Scientist: Which surface of the target does this nanobody cover?

Colleague: The target is the RNA polymerase sigma24 factor from Mycobacteriales. The nanobody covers an arginine-bearing loop, the partly hydrophobic helix that follows it, and a neighbouring acidic stretch. All structures and outcomes here are model-based predictions, untested by experiment.

Scientist: Here are the sequences, each numbered sequentially, without an antibody numbering scheme.

Target: MSETAEDEALLVAALRAGDERAFARLVDRYAPSMLRVARGYVPSHEVAEDVVQETWIALFGGISKFEGRSSVRTWLFAVLVNIAKNRGVRERRTSEGSNDSTKTVDSRRFRPANDPEWPGHWREEAEPSPFPDTPEGSALGAELVAVAQREIDRLPERQRVVVTMRDVLGLDSDEVCELLDLSVGNQRVLLHRGRSMVRAALESYLQEEGR

Starting binder: QVQLQESGGGLVQPGGSLRLSCAASGFTFSDYSMYWVRQAPEKGLEWVSTIKSDGSKKYYKDSVKGRFTVSRDNAKNTLYLQMNSLKPEDAAQYYCAKPRPSGTAYLEPLEESLYRGQGTQVTVSS

The predicted pose of the binder on its target:
């Protein structure tokens, strides 16, 4: 992600202007990682897709209110995690057989208002974004990225979320701790464990390839 | 247990300068981004500045860019705001703030997302 102060300002201006190409590029870049993060809070792929869709709706409705307290990327994932956490609580209460299904997700700032004006569908298939600092765009580099992405998807939930935020999205340690309500120590352990698994998968792949 | 104590406010003429300080305790200061927010009479809480936990990135509300500088000293658990070229519009109660565990300072409303101290009053003379 090329995030200079100038690039960030241009992105924000384009999003506020309703520039469809800027929005589509944002979706293409982040939707796979958003799904990986949402899956850390909700029980199924289908619910995670709902969370991601709700997040895009909230971003579209909220971009005019974005004050630049963080990058757009950090803001997007803050909205996502907020929605995912609330949905996860509701899903657990429902799956436990409670009749208190009247409880709704509370997304006060970005609450979807059952708005018929908001399109209910958007591009479902976003291509996976490459890892930051991945090998060059060679055929081998593309294969290594694919192996890493598959191994991330197989990590335990908390490790997957942390590795995705730190290594795929490039969020800083303090941002991840704030977004996920983790101590620095807990994040470091989760990151180390997740990185070790991905590294092992890449090493195994390279050994197979060299034979 | 989060304790934030702001100081350094006062009365200053337009164009003047003040330096606010915030002593933090009850949490590991160096693990968290920190915030300055302010509140003018009969107005809601307004975000002013953010500084990352290691000081590597700083963010400012547009109206204060170039005039205010946020900094931190992690060895002393202290947050600072240097305010230059003060304007009457800057007069407010200024608060040092930390993210709450259940919320994030990236979302509105700020009151629900942040712990804040008692504040320090900045008055710009007419």
């Amino acid at each position: 992600m090329s995030e200079t102060a100038e690039d960030e300002a241009l992105l924000v201006a384009a999003l506020r202007a309703g520039d469809e190409r800027a929005f589509a590029r944002l979706v293409d870049r982040y939707a796979p990682s958003m799904l990986r993060v949402a899956r850390g809070y909700v029980p199924s792929h289908e619910v995670a897709e709902d969370v991601v869709q709700e997040t895009w709706i909230a971003l579209f409705g909220g971009i005019s209110k974005f004050e630049g307290r963080s990058s757009v990327r950090t803001w997007l994932f803050a909205v996502l995690v907020n929605i995912a956490k609330n949905r996860g609580v509701r899903e657990r209460r429902t799956s436990e057989g409670s009749n208190d299904s009247t409880k709704t997700v509370d997304s006060r700032r970005f609450r979807p208002a059952n708005d018929p004006e908001w399109p209910g569908h958007w591009r479902e298939e976003a291509e996976p974004s490459p890892f930051p600092d991945t090998p060059e765009g060679s055929a081998l580099g593309a294969e290594l990225v694919a192996v890493a992405q598959r191994e991330i998807d197989r990590l335990p939930e908390r490790q997957r979320v942390v590795v995705t935020m730190r290594d795929v999205l490039g969020l800083d340690s303090d941002e991840v701790c704030e977004l996920l309500d983790l101590s620095v120590g807990n994040q470091r352990v989760l990151l180390h464990r997740g990185r070790s698994m991905v590294r092992a998968a890449l090493e195994s792949y390279l050994q197979e390839e060299g034979r | 247990q989060v304790q934030l104590q702001e100081s350094g406010g006062g009365l200053v003429q337009p164009g003047g300068s003040l330096r606010l300080s915030c002593a933090a305790s009850g949490f590991t200061f160096s693990d968290y981004s920190m915030y300055w927010v302010r509140q003018a009479p009969e107005k809601g809480l307004e975000w002013v500045s953010t500084i990352k936990s290691d000081g590597s990135k700083k963010y400012y509300k547009d109206s204060v860019k170039g005039r205010f500088t946020v900094s931190r000293d992690n060895a002393k658990n202290t947050l600072y705001l240097q305010m230059n070229s003060l304007k009457p519009e800057d007069a407010a109660q200024y608060y040092c703030a930390k993210p709450r565990p259940s919320g994030t300072a990236y979302l509105e409303p700020l009151e629900e997302s942040l712990y804040r101290g008692q504040g320090t009053q900045v008055t710009v003379s007419s």

How does Y59W alter the binder's interaction with the target?

Colleague: The predicted interaction is greatly diminished. Binder Y59, in CDR2, rests against target R69 and S70, and with tryptophan no reliable pose emerges. The larger ring may not fit beside that loop.

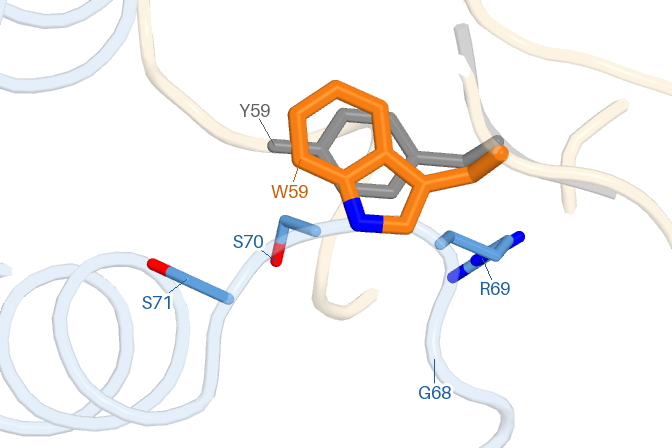
Y59W beside target G68, R69, S70 and S71, with the old side chain gray, the new one orange and target residues blue. The close-ups each come from a single predicted structure, whose polar contacts are dashed; the text goes by what most predictions agree on, which may be fewer bonds.

Scientist: Is D31L+L110D an improvement?

Colleague: No, a large predicted regression. Binder D31 in CDR1 lies against target V184, and L110 in CDR3 against target R69. The variant cannot be placed with confidence. Both edits change the charge at a contact, but their effects can't be separated.

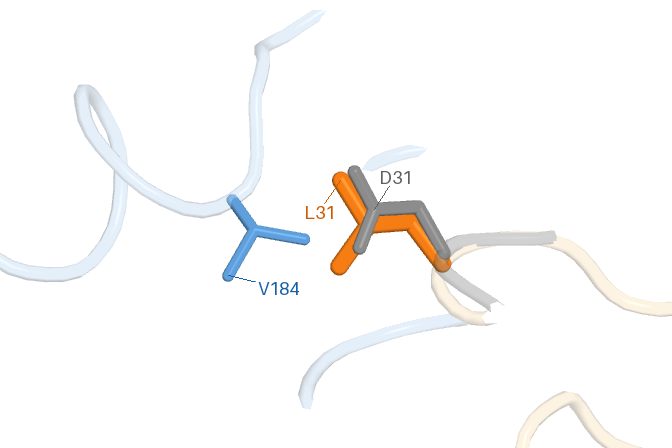
D31L near target V184, with the variant laid onto the earlier design's pose.

Scientist: Does P109A leave binding increased, decreased or unchanged?

Colleague: Essentially unchanged, by prediction. Neither proline nor alanine keeps a steady hold on the target from this CDR3 position, so the ring seems dispensable. The starting design remains the running best.

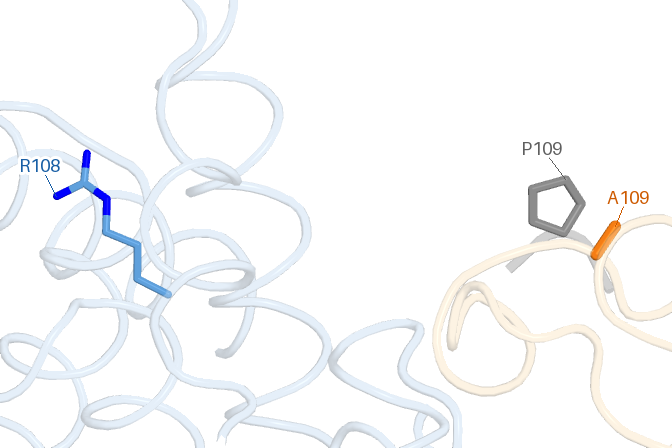
P109A with target R108.

Scientist: How would P99R change engagement with the target?

Colleague: It sharply weakens modelled engagement. Binder P99, in CDR3, sits against target E178. Arginine could in principle pair with that acid, yet the variant has no dependable pose. Fit or loop shape may matter more here than charge.

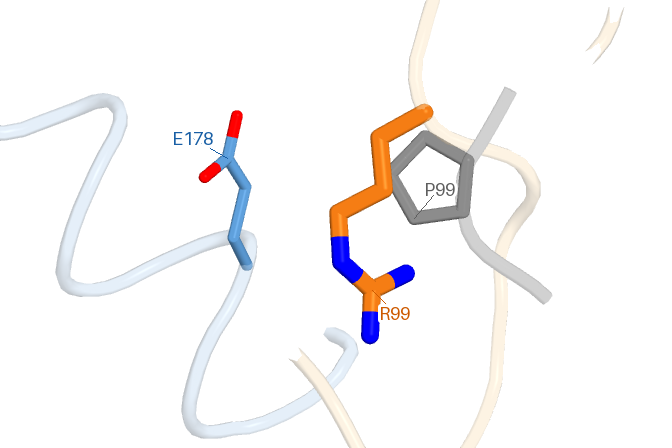
P99R with target E178.

Scientist: Is P99V worth pursuing?

Colleague: No, it is expected to bind worse. Valine is much closer to proline in size, but the contact with target E178 again gives way to an uncertain placement. Proline's restraint on the backbone may be what is missing.

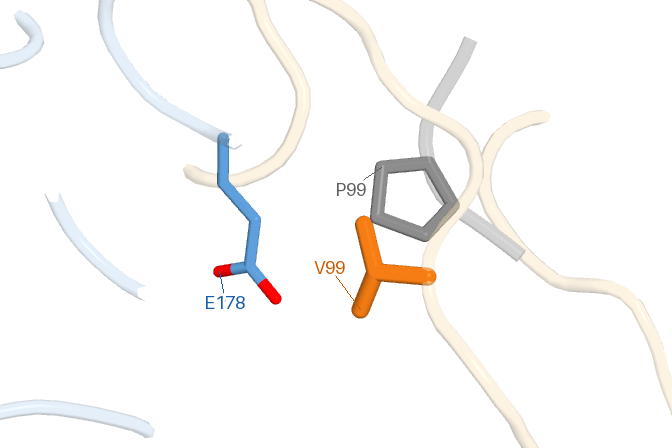
P99V with target E178.

Scientist: What's the verdict on E108I?

Colleague: Unfavorable: weaker predicted binding. Binder E108, in CDR3, only grazes target R69, and with isoleucine the pose becomes unreliable. So faint a contact doesn't explain the loss.

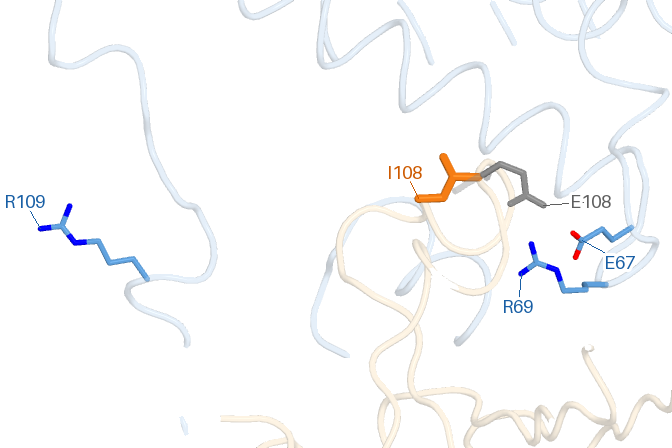
E108I with target E67, R69 and R109.

Scientist: What does L107F do to the interaction?

Colleague: The computed interaction is enhanced. Binder L107, in CDR3, touches target V79 and N82, while phenylalanine also reaches A78. Its broad ring probably covers this partly hydrophobic helix face better. Binder K52 also gains packing against target D172. This variant becomes the running best.

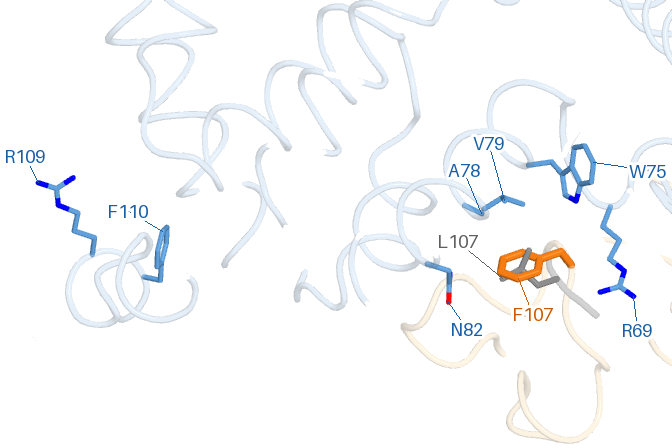
L107F with target residues including W75, A78, V79 and N82.

Scientist: Does S102G improve on that?

Colleague: Yes, a predicted improvement. Binder S102, in CDR3, only brushes target K85, E178 and L179. Glycine's backbone hydrogen-bonds to target N82 and to the backbone of E178. Losing the side chain plausibly lets the loop bend closer. S102G is carried forward with L107F.

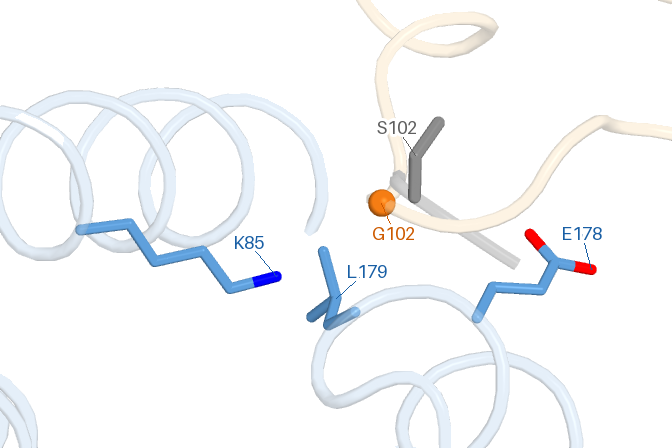
S102G with target K85, E178 and L179.

Scientist: How would you classify the effect of P99L?

Colleague: Predicted binding is greatly decreased. Leucine still meets target E178, but the pose shifts. Binder G102 and G103 lose their backbone bonds to E178, and G102 its bond to target N82. As with arginine and valine, the likely reading is that proline sets the course of CDR3.

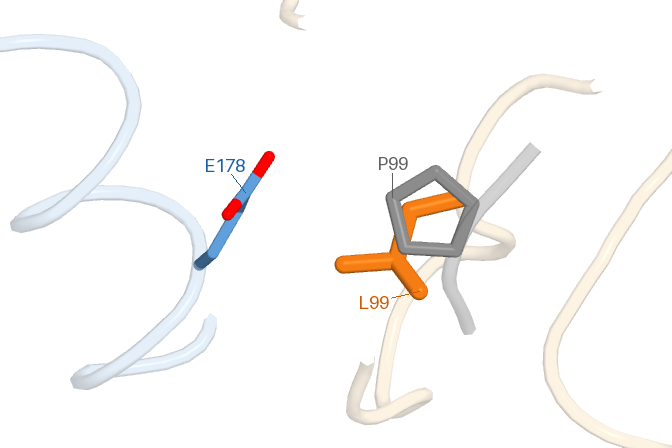
P99L with target E178.

Scientist: How would E108K change engagement?

Colleague: It leaves modelled engagement about the same. In the running best, binder E108 bonds to target R69 through its backbone, and lysine does likewise, which may be why reversing the charge is tolerated. Binder G102 gains a bond to target D181, while K52 in CDR2 loses its salt bridge to target D174. The edit isn't kept.

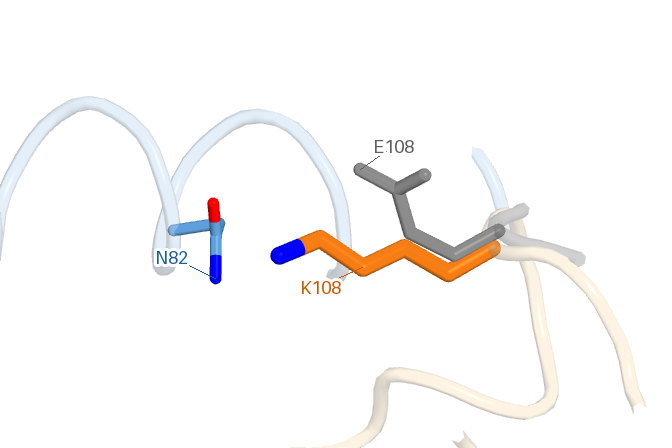
E108K with target N82.

Scientist: Is S56T worth pursuing?

Colleague: Not for binding, which is predicted to stay about level. Neither side chain makes lasting contact from this CDR2 position. Binder G102 loses its bond to target N82 at no evident cost, and the running best stands.

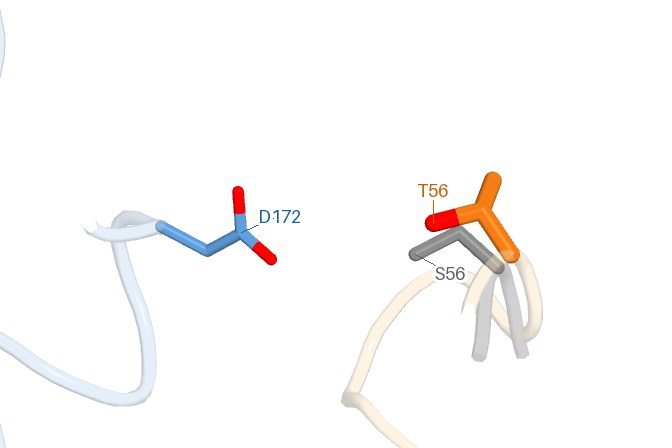
S56T with target D172.

Scientist: And the verdict on A105L+F107L?

Colleague: Unfavorable: weaker expected binding. Position 105, in CDR3, keeps its backbone bond to target R69. In the running best, binder F107 covers target W75, A78, V79 and N82, whereas leucine reaches only V79 and N82. Binder K52 also loses its bridge to target D174, and binder G102 its bond to N82. Given the earlier L107F result, removing the ring probably contributes, though A105L may too.

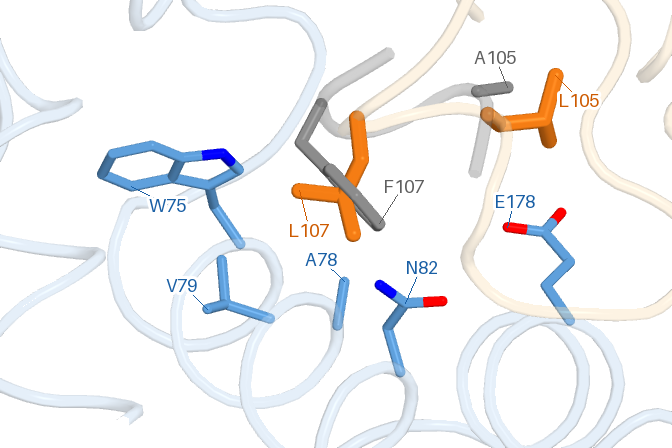
A105L+F107L with target W75, A78, V79, N82 and E178.

Scientist: How does R100K+E108G alter the interaction?

Colleague: The predicted interaction is enhanced. Neither arginine nor lysine at CDR3 position 100 steadily touches the target, and binder G108 keeps the backbone bond to target R69. Binder K52 loses its packing against target D172. These contacts don't explain the gain, and neither edit can take the credit alone. Both join the running best.

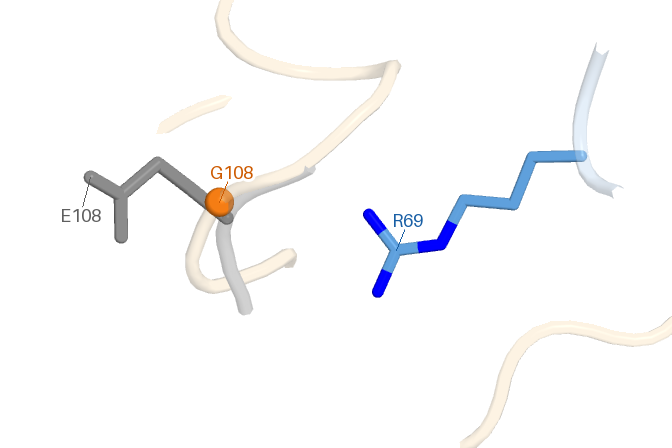
E108G with target R69.

Scientist: Does S33N+Y106G represent an improvement?

Colleague: No, a large computed regression. Binder Y106, in CDR3, nestles among target S70, T74, A78, E178 and L179 and hydrogen-bonds to E178. Glycine offers just a backbone bond to S70. Along the loop, binder P101 loses target D181, binder G102 loses its bond to E178, and binder F107 trades target V79 for L179. Position 33, in CDR1, skims target D174 either way. The missing tyrosine is the likelier cause, but this pair doesn't isolate it.

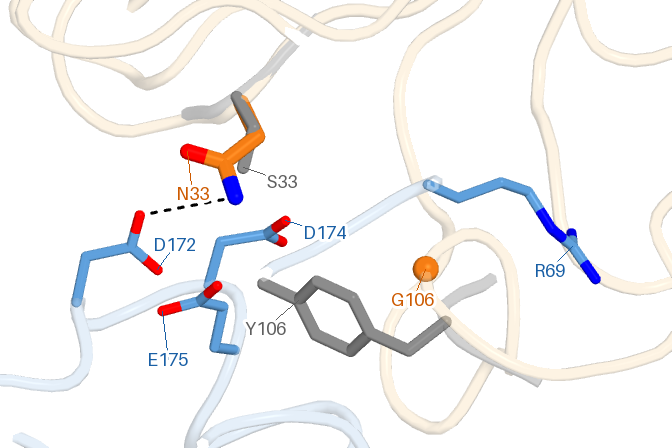
S33N+Y106G with target R69, D172, D174 and E175, the old binder laid onto the new pose.

Scientist: With Y106R, is binding increased, decreased or unchanged?

Colleague: Decreased, in the prediction. Arginine still lies against target S70 and T74 and forms a salt bridge with E178, but gives up A78 and L179. Binder K52 also loses its bridge to target D174. The new charge pair apparently can't replace the ring's hydrophobic contacts.

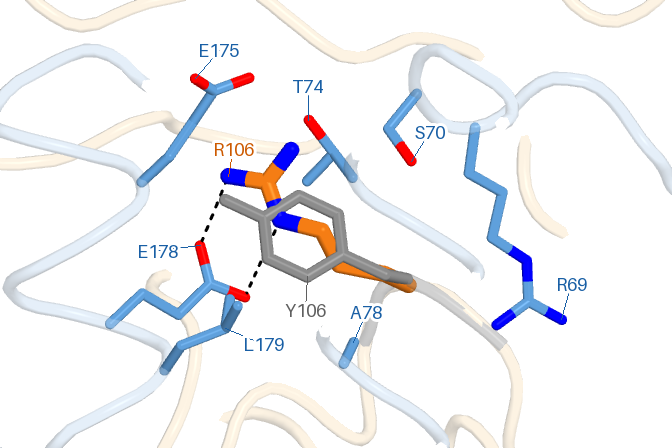
Y106R with target residues including S70, T74, A78, E178 and L179.

Scientist: How would Y106L+L110A change engagement?

Colleague: It greatly weakens predicted engagement. Leucine at binder position 106 retains only target A78, and its side chain cannot hydrogen-bond to E178. Alanine at 110 loses the contact with target R69. Both edits remove packing, so either or both could be responsible.

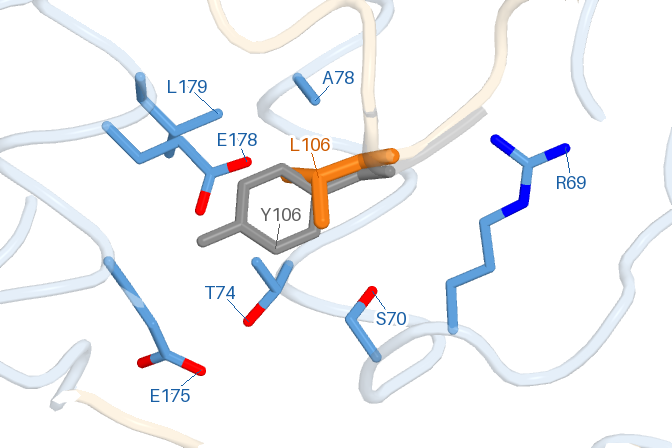
Y106L with target residues including S70, T74, A78, E178 and L179.

Scientist: Which design comes out best overall?

Colleague: The one carrying R100K+S102G+L107F+E108G. It is predicted to bind far better than the start, and its interface is modelled with confidence.

Final binder: QVQLQESGGGLVQPGGSLRLSCAASGFTFSDYSMYWVRQAPEKGLEWVSTIKSDGSKKYYKDSVKGRFTVSRDNAKNTLYLQMNSLKPEDAAQYYCAKPKPGGTAYFGPLEESLYRGQGTQVTVSS

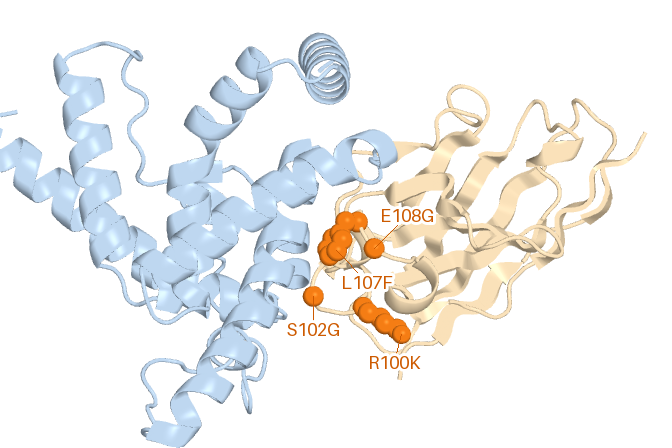
The whole final complex, with the target pale blue, the binder pale orange and side chains that differ from the start as orange spheres.

Scientist: So what does this target want from a binder?

Colleague: The predictions favor aromatic side chains in CDR3: tyrosine at 106, spanning the target's loop and helices while bonding to E178, and phenylalanine at 107, lying across target W75, A78, V79 and N82. They also favor proline at 99 and glycine at 102, which seem to bring the binder's backbone against that of target E178. Binder K100 and G108 are favored as a pair.

Around that core, the best model has binder K52 forming salt bridges with target D172, D174 and E175, and binder S53 bonding to D174. Framework W47 joins binder Y59, L110 and the CDR3 backbone around target R69. No variant changes W47, K52 or S53, so their importance is inferred from contacts alone.

The predictions argue against replacing binder P99 or Y106, enlarging Y59 to tryptophan, or putting isoleucine at 108. Replacing L110 fares badly too, though only paired edits show it. Near this acidic surface, they favor ring packing and loop shape over an added arginine at 99 or 106.